# A nanobody against a Paraburkholderia antirestriction protein

The binder covers a largely helical surface on an antirestriction protein from an unclassified Paraburkholderia, where hydrophobic side chains lie among polar and positively charged ones, bordered by loops. All structures and outcomes here are computed predictions, untested by experiment.

Target: MARKKPAGIVAKLVPESRRLRFLPKMLGKFLWPVAENLVYSCAAKLSPEYAHGAWNFYELSNGSFYLAPRAPERMTLRIEGNQFDSTMSADAAGITISLFVLNRLIWTIHEQGGNYDPQVEQYYALREYAKQHAEGGLILRAID

Starting nanobody: EVQLVESGGGLVQAGGSLRLSCVASGITSNLNSMAWYRQPPGNERDWVATIFGDEIFYADSVKGRFTVSRDNAKNTLYLQMNSLEPEDTATYYCWDILEQIWGQGTLVTVSS

Numbering is sequential along each chain, without antibody conventions.

## The CDR1 and CDR2 face

The first variant combines N32T and F52Y. Binder Asn32 grazes target Gln112, while Phe52 rests against target Leu31, Val34, Leu105, Thr108 and Ile109. Swapped into the starting design, the pair is predicted to impair binding. No reliable pose emerges. A hydroxyl may suit this hydrophobic patch poorly, though either swap could be responsible.

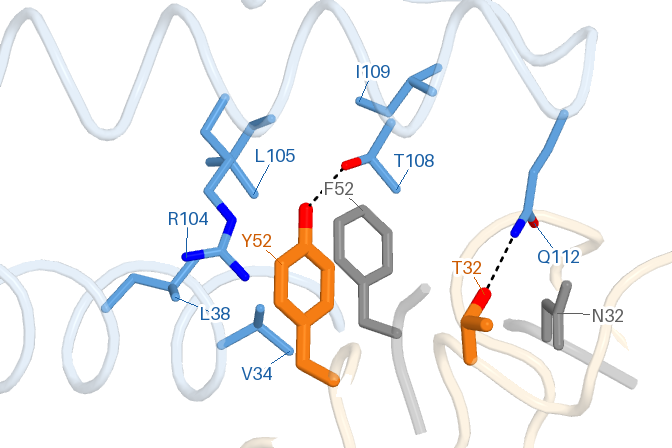
F52Y and N32T near target Val34, Leu105, Thr108 and Gln112, with old side chains gray, new ones orange and target residues blue. Only one of the repeated predictions is pictured each time, with dashes for its possible hydrogen bonds; only those that persist from model to model count as bonds in the text.

Next come E55L and F57L. Binder Glu55 lightly touches target Leu38 and Arg104, and Phe57 lies against target Val34, Asn37 and Leu38. The prediction classes this pair as affinity-reducing. The pose is uncertain, but losing a negative charge near arginine, or the ring's broad surface, could matter.

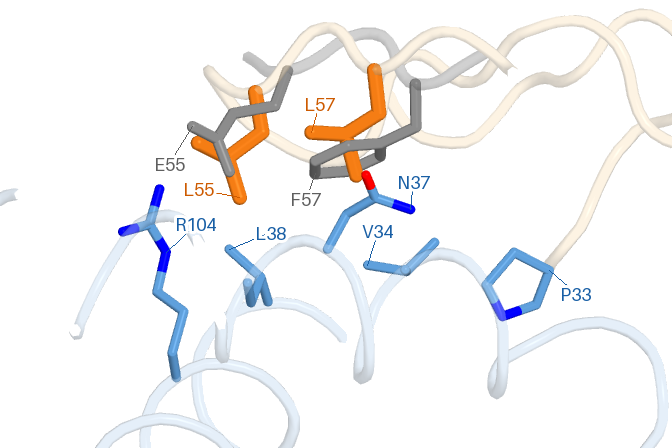
F57L and E55L near target Val34, Asn37, Leu38 and Arg104.

F52I and F57V replace both CDR2 rings that cover the surface around target Val34. In this variant, predicted binding is roughly preserved, and the starting design stays. Ile52 touches target Thr108 and hydrogen-bonds through its backbone to Arg104, while Val57 meets target Asn37. Binder Ser33 loses its bond to Gln112, but new hydrogen bonds, including binder Glu55 to target Ser41, may offset the reduced packing.

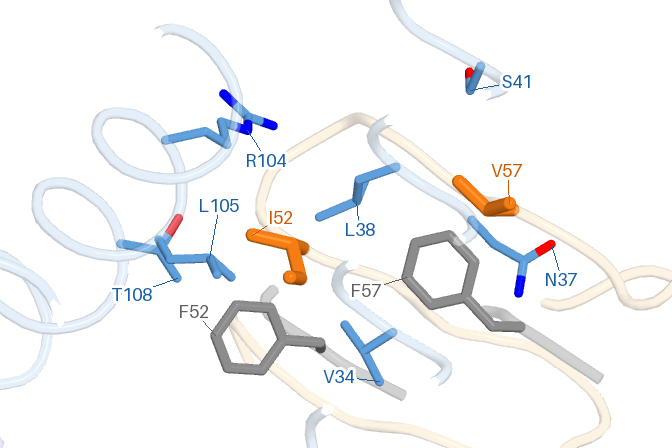
F52I and F57V near target Asn37, Arg104 and Thr108.

N32D and E55L alter the binder's light contacts with target Gln112 and with Leu38 and Arg104, respectively. The computed change in binding is a decrease, with no dependable pose. Both variants containing E55L fare worse, which hints that the glutamate is useful, although neither isolates it.

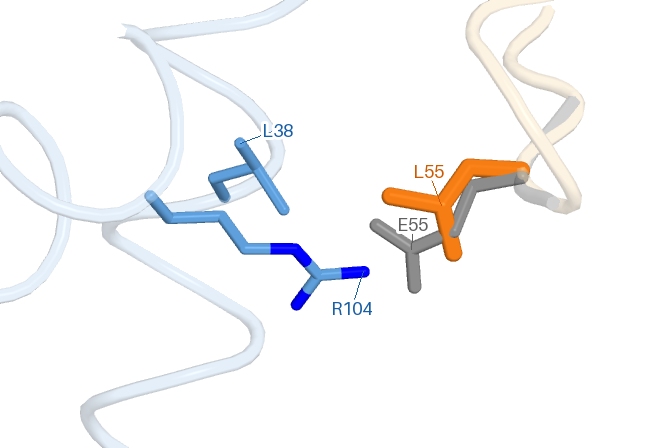
E55L near target Leu38 and Arg104.

S33R and F52M replace the binder's hydrogen-bond partner for target Gln112 and its ring beside target Leu105. Modelling suggests that the pair greatly hinders recognition. The binder cannot be placed with confidence. Arginine may crowd the interface, or flexible methionine may substitute poorly for the ring.

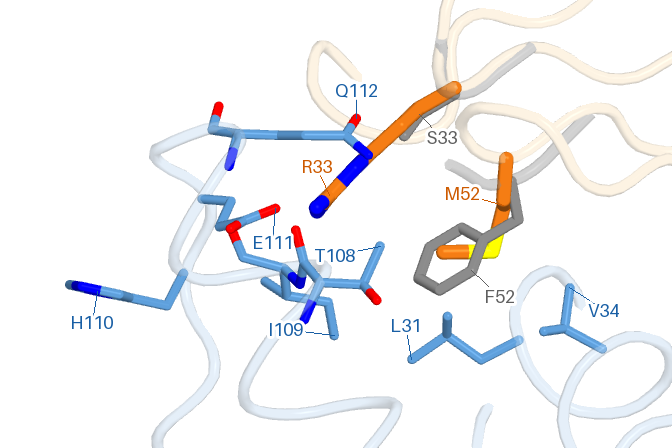
F52M and S33R, overlaid on the earlier pose, near target Val34, Thr108, Ile109 and Gln112.

S33Y alone replaces the serine bonded to target Gln112. Introduced into the starting design, it boosts predicted binding, giving a new best design so far. Tyr33 leans on target Thr108, and binder Glu55 gains a hydrogen bond to target Ser41. The added packing plausibly outweighs the serine's bond.

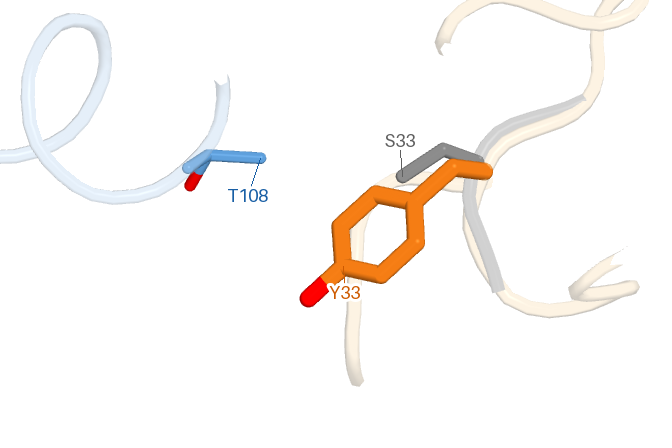
S33Y beside target Thr108.

F52M is now tested alone in the Tyr33 design, where Phe52 contacts target Val34, Leu38, Leu105 and Thr108. The swap is predicted to be strongly affinity-reducing, and no credible pose results. Hydrophobicity alone seems insufficient here, and shape or rigidity probably matters. This swap may also account for the earlier loss alongside S33R.

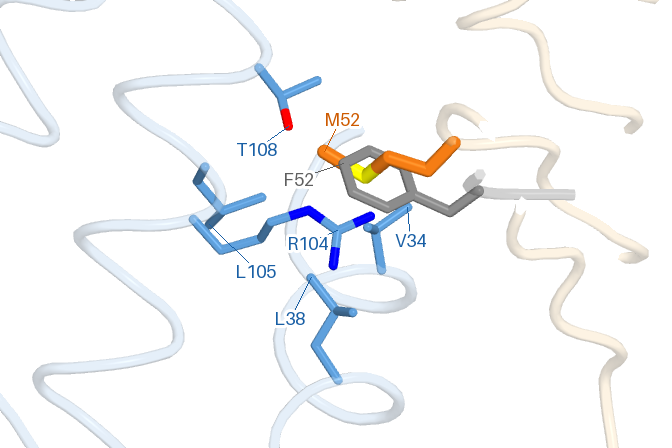
F52M near target Val34, Leu38, Leu105 and Thr108.

## CDR3 at the rim of the site

L98G removes a binder side chain that presses against target Gln112. Predicted binding is greatly enhanced, and the swap joins S33Y in the best design so far. Gly98 only skims target Ile109, Gln112 and Gly114. However, binder Trp95 now reaches target Leu31, Ile97 reaches target Val34, and framework Tyr37 hydrogen-bonds to the backbone of target Phe30. Less bulk or greater backbone freedom probably lets these residues settle closer.

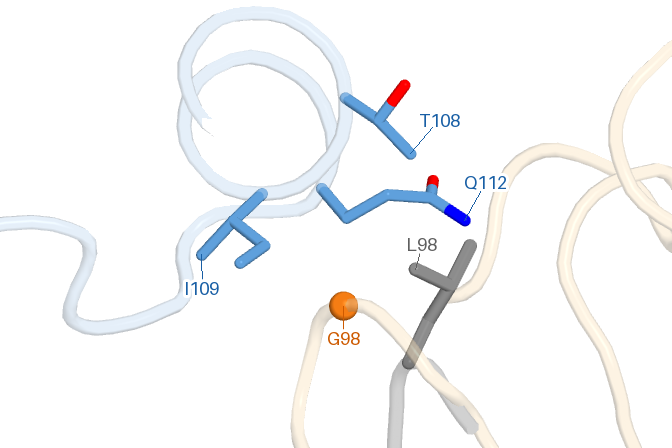
L98G near target Thr108, Ile109 and Gln112.

## Contacts along the helices

Y33F and F57L change the binder rings lying on target Thr108 and on Asn37, Leu38 and Ser41, respectively. Computed binding decreases. Phe33 keeps Thr108 and adds Gln112, whereas Leu57 keeps Asn37 and Leu38 but loses Ser41. Reduced coverage at position 57 is a possible cause, though the swaps are not separated.

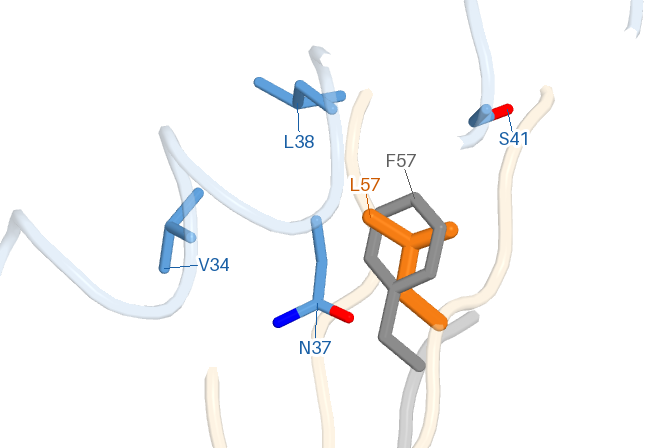
F57L near target Asn37, Leu38 and Ser41.

Y33V and T50I act where binder Tyr33 meets target Thr108 and binder Thr50 meets target Val34. The model suggests that recognition is essentially unaffected, and neither is kept. Val33 touches Thr108 and Gln112, while Ile50 spans target Pro33 and Val34. Branched hydrophobic side chains appear acceptable together, but their extra contacts bring no clear gain.

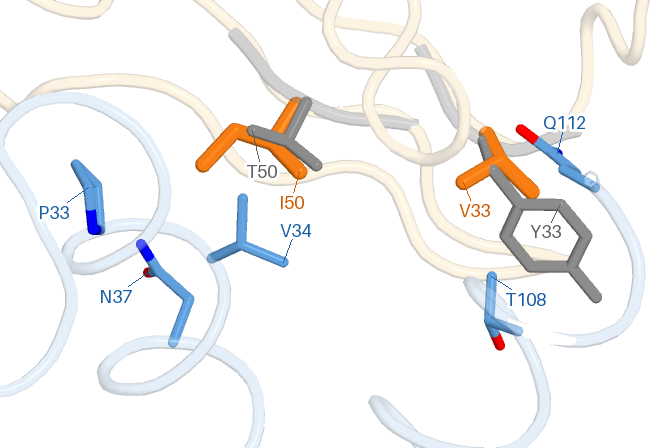
T50I and Y33V near target Pro33, Val34, Thr108 and Gln112.

Y33D exchanges the ring on target Thr108 for a short acid. Placed in the best design so far, it leaves predicted binding about the same and is not retained. Asp33 still contacts Thr108. With Gly98 present, position 33 apparently does not need an aromatic side chain.

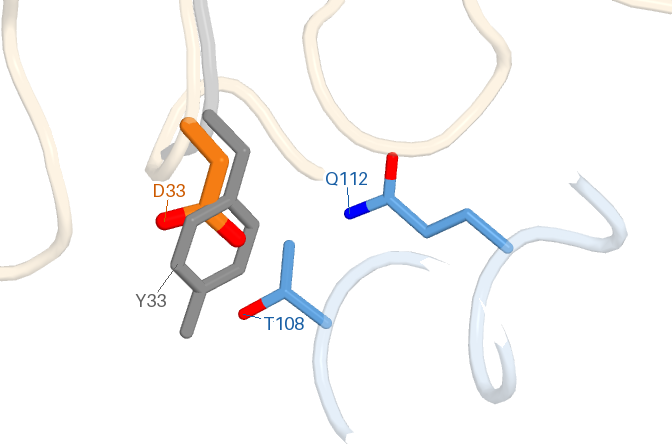
Y33D near target Thr108 and Gln112.

## Loop edges and neighboring aromatic residues

S29A and L31V lie in CDR1, where binder Ser29 brushes target Gln112 and binder Leu31 has no lasting contact. The pair is predicted to be affinity-enhancing, and both enter the best design so far. Neither new residue steadily touches the target. Instead, binder Thr28 packs against Gln112 and hydrogen-bonds to its backbone, and Tyr33 also reaches Gln112, while Ile97 leaves target Val34. The gain is probably indirect, through repositioning of the loop.

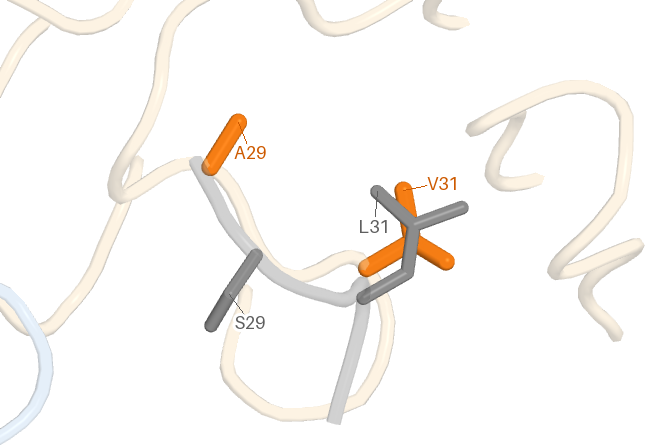
S29A and L31V in superimposed binders, with no target residue close enough to draw.

F52Q and E99N follow. Binder Phe52 covers target Val34, Leu38, Arg104, Leu105 and Thr108, while Glu99 grazes target Gln112, Gly113 and Gly114. Predicted binding is diminished. Gln52 hydrogen-bonds to Thr108 and, through its backbone, to Arg104, but loses Val34 and Leu105. Asn99 bonds to the Gln112 backbone. The added polar contacts may not repay the lost hydrophobic packing.

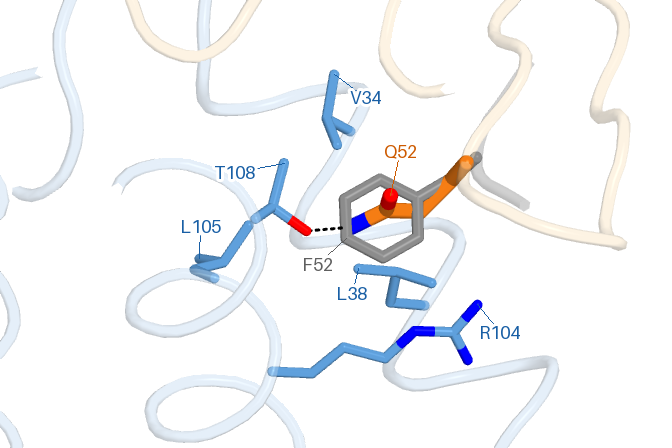
F52Q near target Val34, Leu38, Arg104, Leu105 and Thr108.

D54Y replaces a binder aspartate that only just reaches target Lys45. The calculation shows no appreciable change in binding, and the swap is dropped. Tyr54 finds no steady partner, although binder Ile97 regains target Val34. Position 54 seems peripheral.

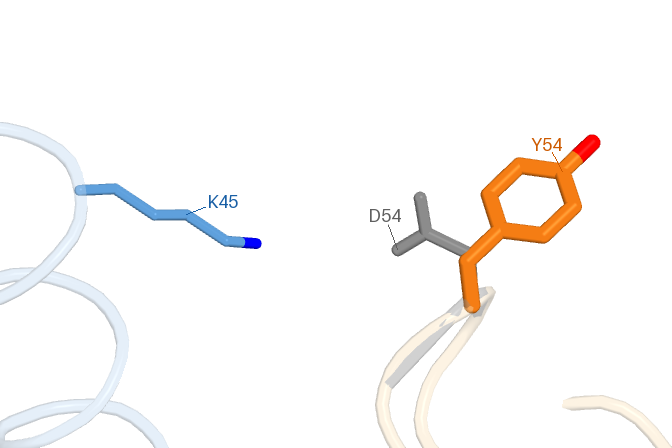
D54Y near target Lys45.

F57S and W95M replace the binder rings on target Asn37, Leu38 and Ser41 and on target Phe30 and Leu31, respectively. Our model suggests that the pair hinders recognition. Ser57 only brushes Asn37, Met95 keeps Phe30 but loses Leu31, and binder Tyr33 parts from Gln112. Both smaller side chains cover less surface, so either could contribute.

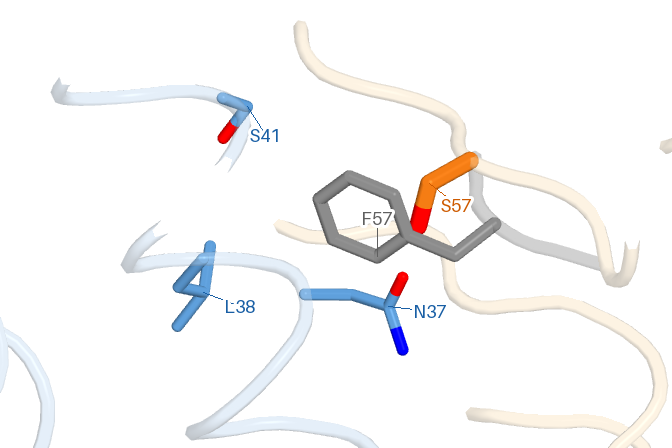
F57S near target Asn37, Leu38 and Ser41.

## The complete interface

The best design overall carries S29A, L31V, S33Y and L98G. It is predicted to bind far better than the start, with a confidently modelled interface.

Final nanobody: EVQLVESGGGLVQAGGSLRLSCVASGITANVNYMAWYRQPPGNERDWVATIFGDEIFYADSVKGRFTVSRDNAKNTLYLQMNSLEPEDTATYYCWDIGEQIWGQGTLVTVSS

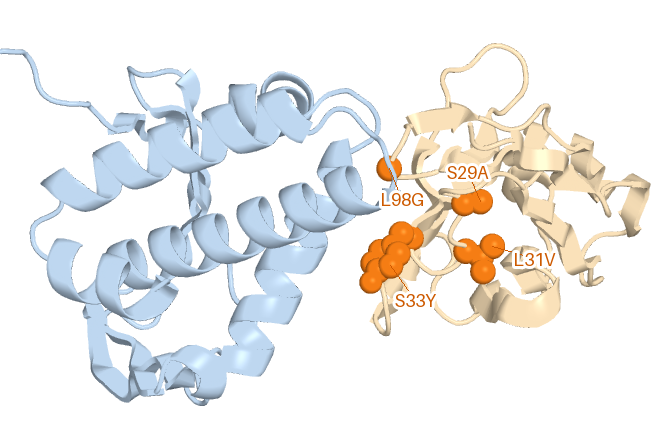
The final complex, with the target pale blue, the binder pale orange and side chains differing from the start as orange spheres.

The predictions favor a hydrophobic core with phenylalanine at binder position 52, over target Val34, Leu38, Leu105 and Thr108, and at 57, over Asn37, Leu38 and Ser41. Isoleucine and valine at these positions are tolerated as a pair. Binder Tyr37, Trp95 and Trp102 gather around target Phe30, while Trp47 and Thr50 cover target Pro33 and Val34, although their individual contributions are untested. An acid appears to suit binder position 55, where glutamate hydrogen-bonds to target Ser41 and forms salt bridges with Lys45 and Arg104.

Near target Gln112, the predictions favor glycine over leucine at binder position 98, and Ala29 with Val31, which appear to bring Thr28 into contact. Position 33 prefers tyrosine to the starting serine but accepts aspartate in the Gly98 design. Methionine at 52 is the clearest thing to avoid. On weaker evidence from paired swaps, the predictions also disfavor tyrosine or glutamine at 52, leucine at 55, leucine or serine at 57, and methionine at 95.